Q: The target is an HTH hxlR-type domain-containing protein: MGMGENKLPQCGVERFLLLLDGPWATLLVRELLHGPRRFTELRETLAGISAHTLTHRLRRFEAHGLVTRTAYAETPPRVVYELTDLGRSLSDVLNAMNAWGETIPDDRLERL

The starting antibody Fv, numbered sequentially along each chain, is: VH: QVQLQESGPGLVKPSETLSLTCTVSGFSLKLAKIHWVRQAPGKGLEWLGVISSKGFTHYNTPFTSRLTISVDTSKNQFSLKLSSVTAADTAVYYCARERFDYFDHWGQGTLVTVSS VL: EIVLTQSPDFQSVTPKEKVTITCRASQSVYSNLHWYQQKPDQSPKLLIKHASNLASGIPSRFSGSGSGTDFTLTINSLEAEDAATYYCQQGYRYPFTFGQGTKLEIK

The predicted pose of the binder on its target:
Amino acid sequence: MGMGENKLPQCGVERFLLLLDGPWATLLVRELLHGPRRFTELRETLAGISAHTLTHRLRRFEAHGLVTRTAYAETPPRVVYELTDLGRSLSDVLNAMNAWGETIPDDRLERL
Amino acid sequence: QVQLQESGPGLVKPSETLSLTCTVSGFSLKLAKIHWVRQAPGKGLEWLGVISSKGFTHYNTPFTSRLTISVDTSKNQFSLKLSSVTAADTAVYYCARERFDYFDHWGQGTLVTVSS
Amino acid sequence: EIVLTQSPDFQSVTPKEKVTITCRASQSVYSNLHWYQQKPDQSPKLLIKHASNLASGIPSRFSGSGSGTDFTLTINSLEAEDAATYYCQQGYRYPFTFGQGTKLEIK
Repeated sequence: MGMGENKLPQCGVERFLLLLDGPWATLLVRELLHGPRRFTELRETLAGISAHTLTHRLRRFEAHGLVTRTAYAETPPRVVYELTDLGRSLSDVLNAMNAWGETIPDDRLERL
Repeated sequence: QVQLQESGPGLVKPSETLSLTCTVSGFSLKLAKIHWVRQAPGKGLEWLGVISSKGFTHYNTPFTSRLTISVDTSKNQFSLKLSSVTAADTAVYYCARERFDYFDHWGQGTLVTVSS
Repeated sequence: EIVLTQSPDFQSVTPKEKVTITCRASQSVYSNLHWYQQKPDQSPKLLIKHASNLASGIPSRFSGSGSGTDFTLTINSLEAEDAATYYCQQGYRYPFTFGQGTKLEIK
């Protein structure tokens, strides 16, 4: 008996977390909502993300159908990441997160 | 207090380069994005481009060959250069702070007139 | 590029009346549609963010609704100080774009 039975969660929030865990995941979606980006552009915008973390997030997003990776035939090749329609449908989720976060007073956050 | 202030020469000769500075205060530049928007007299708002505090830029398509936006975070300054100006570039130029995807604070704007 | 088309271009309105301004996007912008007020010789001022969220310090007579492609700004009891030009802006994709503007005058 390994780790027990592996069932997909029924709760929408738990299903969401299977795709979008941790702070870099949602911030990566936020950047890609503004259009296609190269890997280096994402690293510049997401200050402090490691190349390993960004690579892992993009691979998971591609595997789950949130992002497409396109390599243009140039010398050297130009690689661009872009949200799919499914990925773009997260726009309203991120808007809600932002709206809620803006209501939090600074002193609440400074206790962290 | 969040503040943005545009500055630069109010008169520029045709074919020369328009240069403006946006000086900001009252907020963290970590993850900050500043936009430039202009408004020709009696006309609507025209988005020019954006820069992040790390130097990522995106320019509106008609301006990609003439526009340069830059940042100096040590001085809290964002700069705009528009080359080869004509009378069509006469406008009030604004800098604005992005919050997620909207502009919650704008500078007062500076009028730039392109005239011989 | 996402084109935003406002209606009407101009409206002359009696104080205390309800005013409705529409903004139509050429493709879905989800709820990433924002409204600004601009008085003569002033900078734009944020009124509504994310289609319906009132910005800080904005009177409650202003409201917004809509999602996708069709959005509405409403002023429920117009006051003289509301004479201005109103713009919608989409924040869904670069390049960000503005509607052409709606000018309100007081009769």

A: All structures and binding outcomes here are computed predictions, with no experimental measurements behind them.

Q: Would heavy-chain E98D be a stronger or a weaker candidate, given that E98 in CDR-H3 has no consistent target contact?

A: Much weaker, the prediction suggests, so the starting design remains the parent, the best design so far. The mutant cannot be placed reliably on the target, which leaves no contacts to explain the loss.

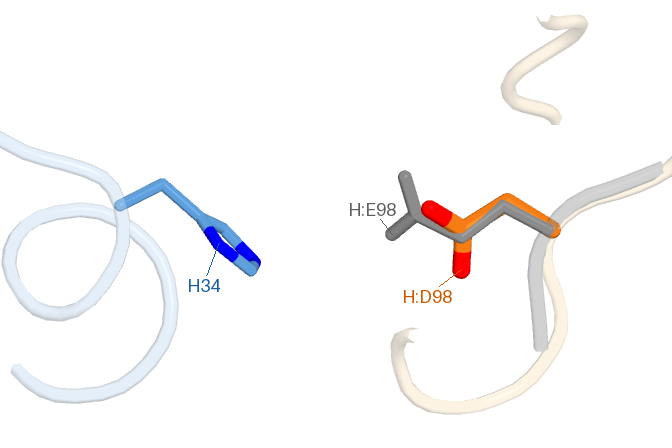
Heavy-chain E98D overlaid on the parent's pose near target H34, with the old side chain gray, the new one orange and the target blue. Here and below, any dashes link polar atoms that lie close in one sampled model; a bond that most other predictions lack is treated as absent in the text.

Q: Heavy-chain K54 in CDR-H2 rests against target E44 and A47. Should I prioritize K54G?

A: Yes, predicted binding rises sharply, and this becomes the parent. Glycine only grazes target E44. Light-chain S31 and H50 gain hydrogen bonds to target N95 and N98 respectively, while light-chain Y94 loses contact with target R37. Removing the long side chain may let the whole antibody settle more comfortably.

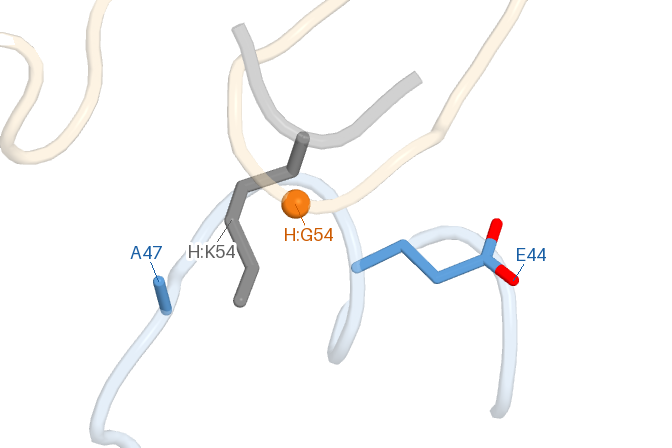
Heavy-chain K54G beside target E44 and A47.

Q: Heavy-chain S52 hydrogen-bonds to the backbone of target E44, and light-chain R93 lies against target H34, near R88. Would heavy-chain S52A + light-chain R93L hold on more firmly?

A: Yes, more firmly in the model, and both replacements are carried forward. Alanine nestles against target T45, while leucine keeps the H34 contact without putting a positive charge near R88. Light-chain H50 shifts its hydrogen bond to target N95, and light-chain N32 loses one to target S91. Better packing or less repulsion could be responsible, but neither replacement is tested alone.

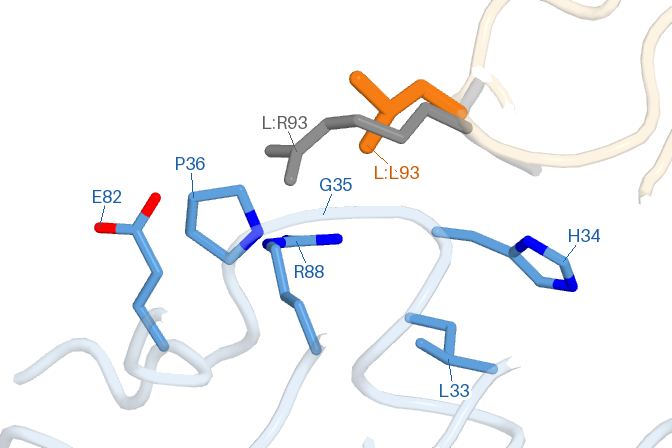
Light-chain R93L among target L33, H34, E82 and R88.

Q: Heavy-chain K33 in CDR-H1 forms a salt bridge with target E31. How does K33Y compare with the parent?

A: It probably underperforms, so lysine stays. Tyrosine hydrogen-bonds to E31 and meets target T45, which heavy-chain A52 stops touching. Heavy-chain F56 gains a backbone hydrogen bond to target E44, but these neutral contacts seem a poor exchange for the charge pair.

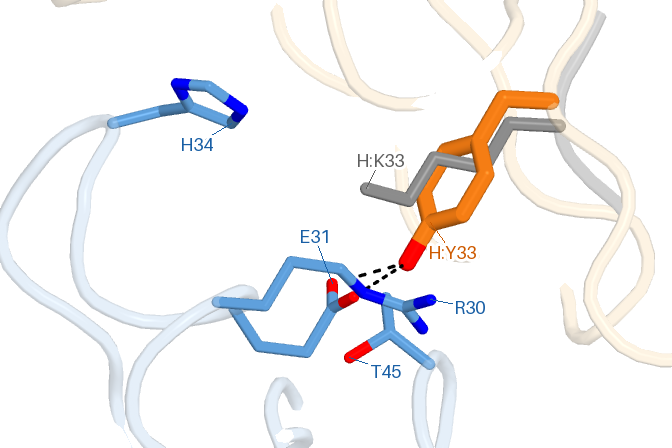
Heavy-chain K33Y with target R30, E31, H34 and T45.

Q: Light-chain Y30 covers target S89, S91 and D92, while light-chain Y94 touches target H34 and R37 and bonds backbone to backbone with H34. What happens with Y30Q + Y94H?

A: Predicted binding decreases greatly, and the parent stands. Histidine keeps the H34 contacts and hydrogen-bonds to R37, but glutamine offers just a hydrogen bond to S91, and light-chain S31 loses its backbone bond to target D92. Losing a broad ring against that helix may contribute, though the two effects cannot be separated.

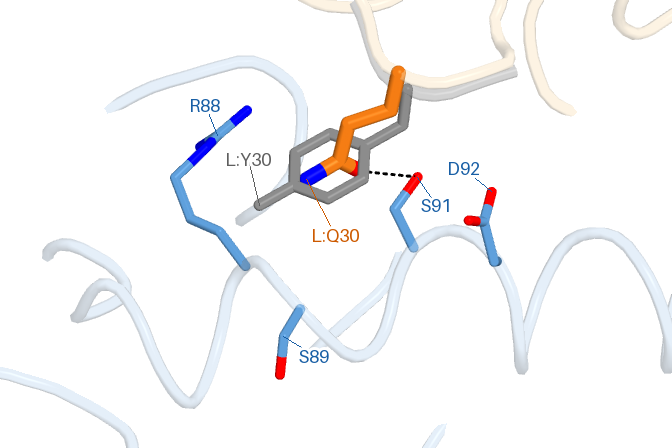
Light-chain Y30Q beside target R88, S89, S91 and D92.

Q: Heavy-chain D101 only brushes target H34. Would heavy-chain D101Y + light-chain Y30T, which also changes the ring over target S89, S91 and D92, be stronger or weaker?

A: Far weaker, by prediction, so neither is kept. The new tyrosine contacts target R30, L33 and H34 and hydrogen-bonds to the R30 backbone. Threonine hardly reaches S91, light-chain S31 loses its bonds to D92, and heavy-chain L31 leaves target A47. Those losses apparently outweigh the added contacts.

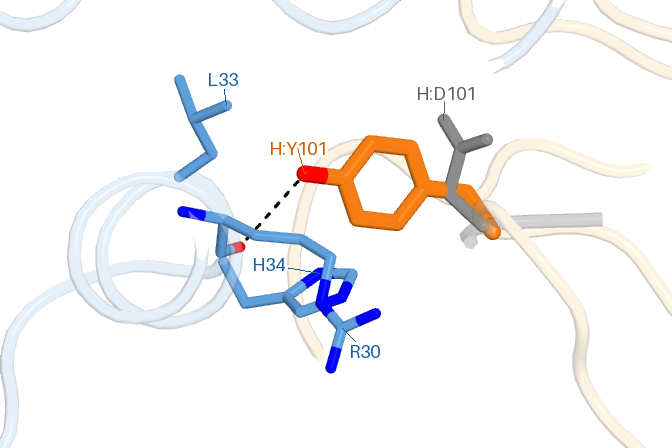
Heavy-chain D101Y with target R30, L33 and H34.

Q: Heavy-chain F56 lies across target R37, E41, E44 and T45, and light-chain Y30 across target S89, S91 and D92. Should I prioritize F56E + Y30W?

A: No, expected binding falls steeply, and the parent is retained. No dependable bound structure emerges. Glutamate might be repelled by target E41 and E44, or tryptophan might be too bulky, but there are no contacts to confirm either idea.

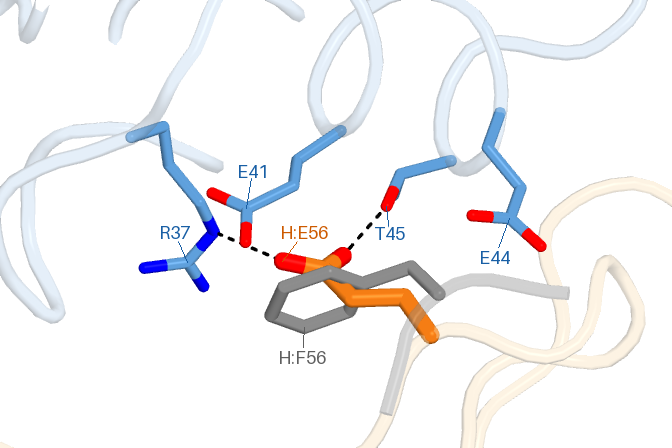
Heavy-chain F56E with target R37, E41, E44 and T45.

Q: Light-chain S31 hydrogen-bonds to target D92 and N95, and light-chain F96 touches target H34. Would S31T + F96W grip more firmly?

A: No, much less firmly in the model, so both are dropped. Threonine keeps the side-chain bonds but loses the backbone bond to D92. Tryptophan still meets H34, and light-chain N32 regains its bond to target S91. Extra bulk may strain the fit, but such modest contact changes hardly explain so large a loss.

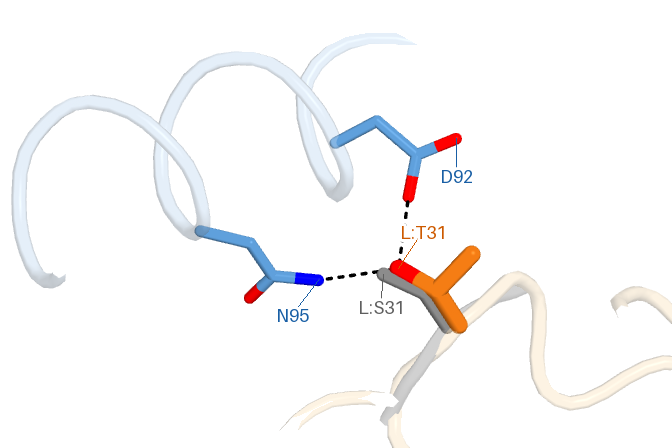
Light-chain S31T beside target D92 and N95.

Q: Heavy-chain F100 sits against target R30, L94, N95 and N98, and light-chain N32 hydrogen-bonds to that same N95. How does F100W + N32R compare?

A: It probably falls far short of the parent, which stays. Both new residues give up N95 and reach target L33 and H34. Light-chain Y30 loses contact with target S89 and D92, and light-chain S31 loses its backbone bond to D92. The larger side chains may together push CDR-L1 off its helix.

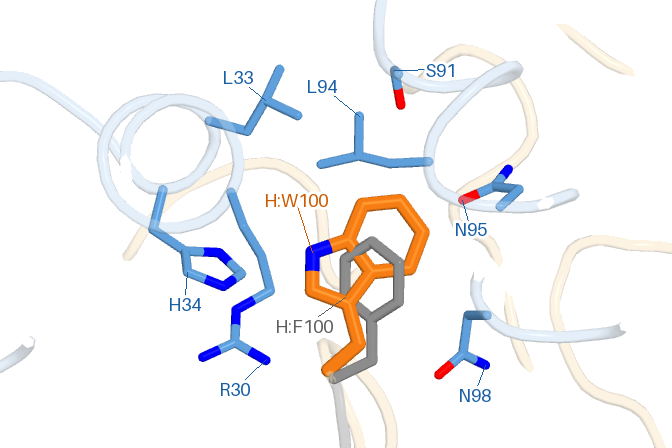
Heavy-chain F100W among target R30, L33, H34, L94, N95 and N98.

Q: Heavy-chain Y102 hydrogen-bonds to target N98 and E102, while light-chain Y30 rests on target S89, S91 and D92. What happens if I introduce Y102R + Y30K?

A: Computed binding decreases, and the parent is unchanged. Arginine forms a salt bridge with E102, but lysine only skims target R88 and S89, and light-chain S31 loses its hydrogen bonds to target D92 and N95. The new charge pair seemingly cannot compensate for a loosened CDR-L1.

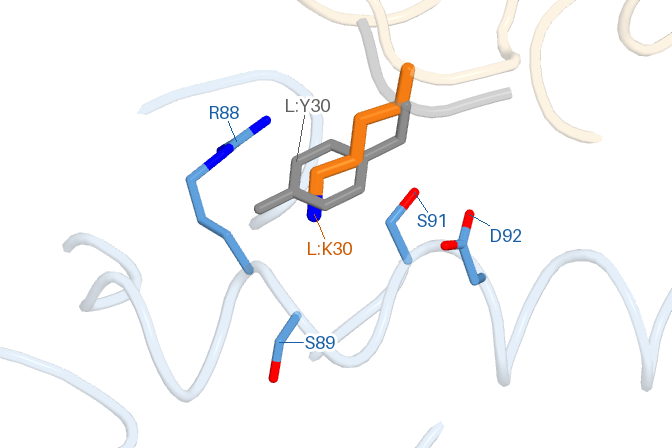
Light-chain Y30K with target R88, S89, S91 and D92.

Q: Would light-chain Y94Q, replacing the CDR-L3 ring against target H34 and R37, make a stronger or weaker candidate?

A: Weaker, it seems from the prediction, so tyrosine stays. Glutamine preserves the backbone bond and contact with H34 and hydrogen-bonds to R37, while heavy-chain K33 ends up near the similarly charged target R30. A flat ring probably suits R37 better than a flexible polar side chain does.

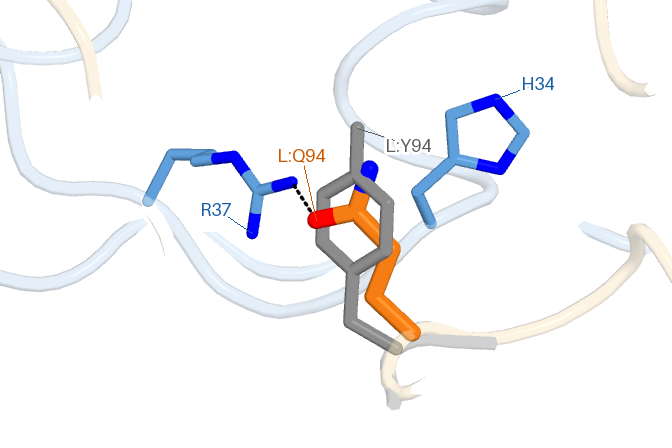
Light-chain Y94Q beside target H34 and R37.

Q: Should I prioritize heavy-chain F56W + light-chain S31T? The phenylalanine spans target R37, E41, E44 and T45, and the serine bonds to target D92 and N95.

A: No, predicted binding falls, so keep the parent. Both replacements retain those contacts, and threonine also presses against D92. Heavy-chain K33 again approaches target R30, which might add repulsion, but otherwise the contacts leave the decline unexplained.

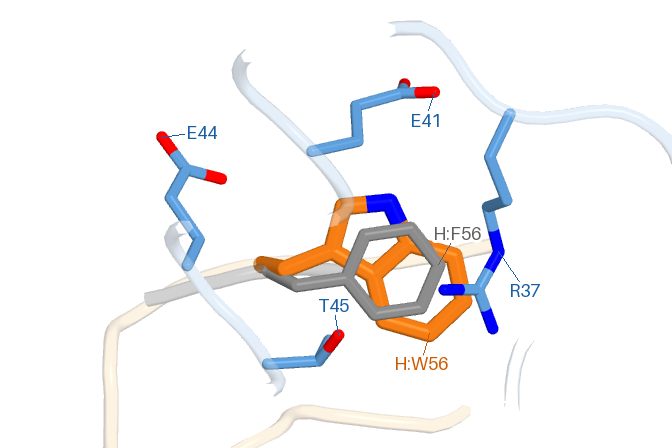
Heavy-chain F56W with target R37, E41, E44 and T45.

Q: Light-chain N32 in CDR-L1 hydrogen-bonds to target N95. Would N32S hold the target more firmly?

A: No, about as firmly as before in the model, and the parent keeps asparagine. Serine also bonds to N95, although light-chain H50 loses its own bond there. Either small polar side chain appears adequate.

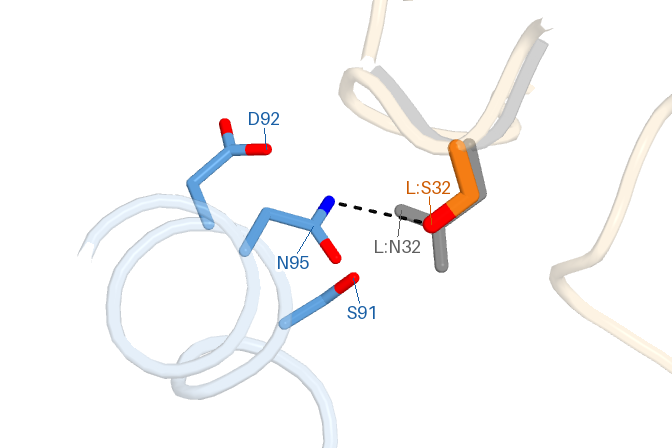
Light-chain N32S near target S91, D92 and N95.

Q: Heavy-chain R99 makes only glancing contact with target E102. How does heavy-chain R99D + light-chain N32L fare, which also replaces that partner of target N95?

A: It probably underperforms the parent by a wide margin and is set aside. Aspartate puts a negative charge near E102, and leucine makes no lasting contact. Light-chain Y30 slips from target S89 and S91 toward R88, and heavy-chain L31 leaves target A47. Repulsion and the missing hydrogen bond could both contribute.

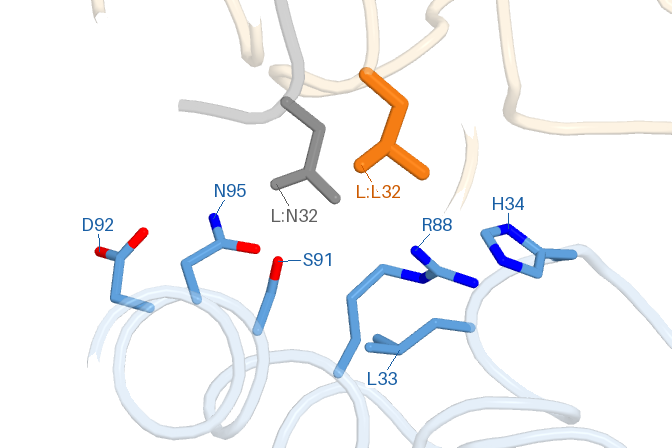
Light-chain N32L with target L33, H34, R88, S91, D92 and N95.

Q: Heavy-chain E98 still lacks a consistent contact, and light-chain L93 leans on target H34. What happens with E98D + L93Q?

A: Predicted binding increases, and this mutant becomes the parent. Heavy-chain D98 and D101 both form salt bridges with target R30, and D101 also touches and hydrogen-bonds to H34. Glutamine merely brushes target L33, H34 and R88, and light-chain Y92 loses a backbone bond to H34. The acidic pair around R30 is a plausible cause. Yet E98D alone fares far worse in the starting design, so its effect seems to depend on the other replacements, and it cannot take sole credit.

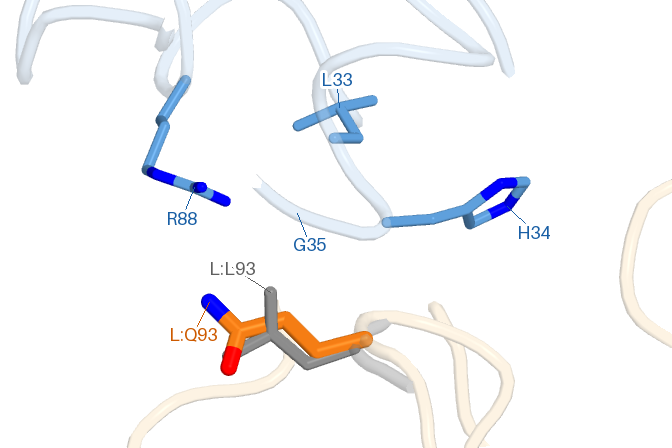
Light-chain L93Q beside target L33, H34, G35 and R88.

Q: Heavy-chain F100 now contacts target R30, L94 and N98, and heavy-chain D101 engages target R30 and H34. Would F100Y + D101R be stronger or weaker?

A: Much weaker, by prediction, so the parent stays. With no trustworthy pose, the reason is conjecture: arginine would turn attraction to R30 into repulsion, and the tyrosine hydroxyl might fit poorly near the nonpolar L94.

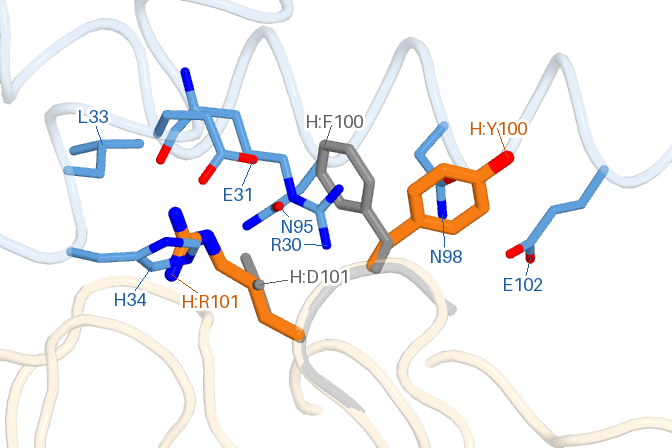
Heavy-chain F100Y + D101R overlaid on the parent's pose near target R30, E31, H34, N95 and N98.

Q: Which design comes out best overall?

A: The one carrying heavy-chain S52A + K54G + E98D and light-chain R93Q, which is predicted to bind far better than the start: VH: QVQLQESGPGLVKPSETLSLTCTVSGFSLKLAKIHWVRQAPGKGLEWLGVIASGGFTHYNTPFTSRLTISVDTSKNQFSLKLSSVTAADTAVYYCARDRFDYFDHWGQGTLVTVSS VL: EIVLTQSPDFQSVTPKEKVTITCRASQSVYSNLHWYQQKPDQSPKLLIKHASNLASGIPSRFSGSGSGTDFTLTINSLEAEDAATYYCQQGYQYPFTFGQGTKLEIK

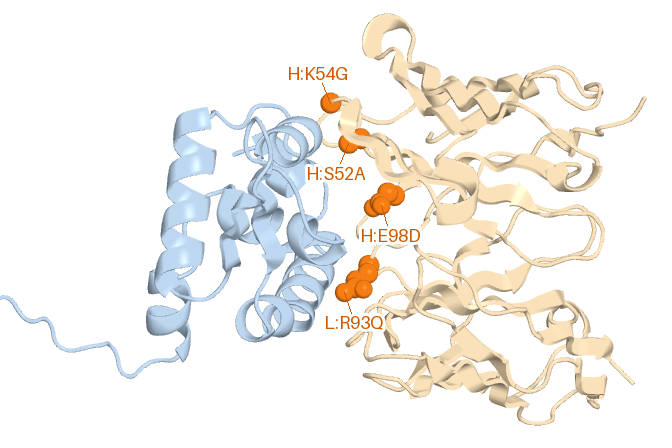
The whole final complex, with the target pale blue, the binder pale orange and side chains that differ from the start as orange spheres.

Q: What does this target want from a binder?

A: The predictions favor complementary charges: heavy-chain D98 and D101 at target R30, heavy-chain K33 at target E31, and light-chain K49 at target E102. They also favor keeping the existing aromatic rings, with heavy-chain F56 across target R37, E41, E44 and T45, heavy-chain F100 against target R30, L94 and N98, and light-chain Y94 and F96 at target H34. The target helix bearing S91, D92 and N95 suits the light-chain Y30 ring followed by small hydrogen-bonding residues: serine at 31, and asparagine or serine at 32. Near target E44 and T45, small residues do best, especially glycine at heavy-chain 54.

The predictions disfavor trading the heavy-chain K33 salt bridge or the light-chain Y94 ring for a hydrogen bond. Less certainly, because the evidence comes from paired replacements, they argue against replacing light-chain Y30, enlarging side chains that already fit, or adding like charges beside target R30, R88 or E102.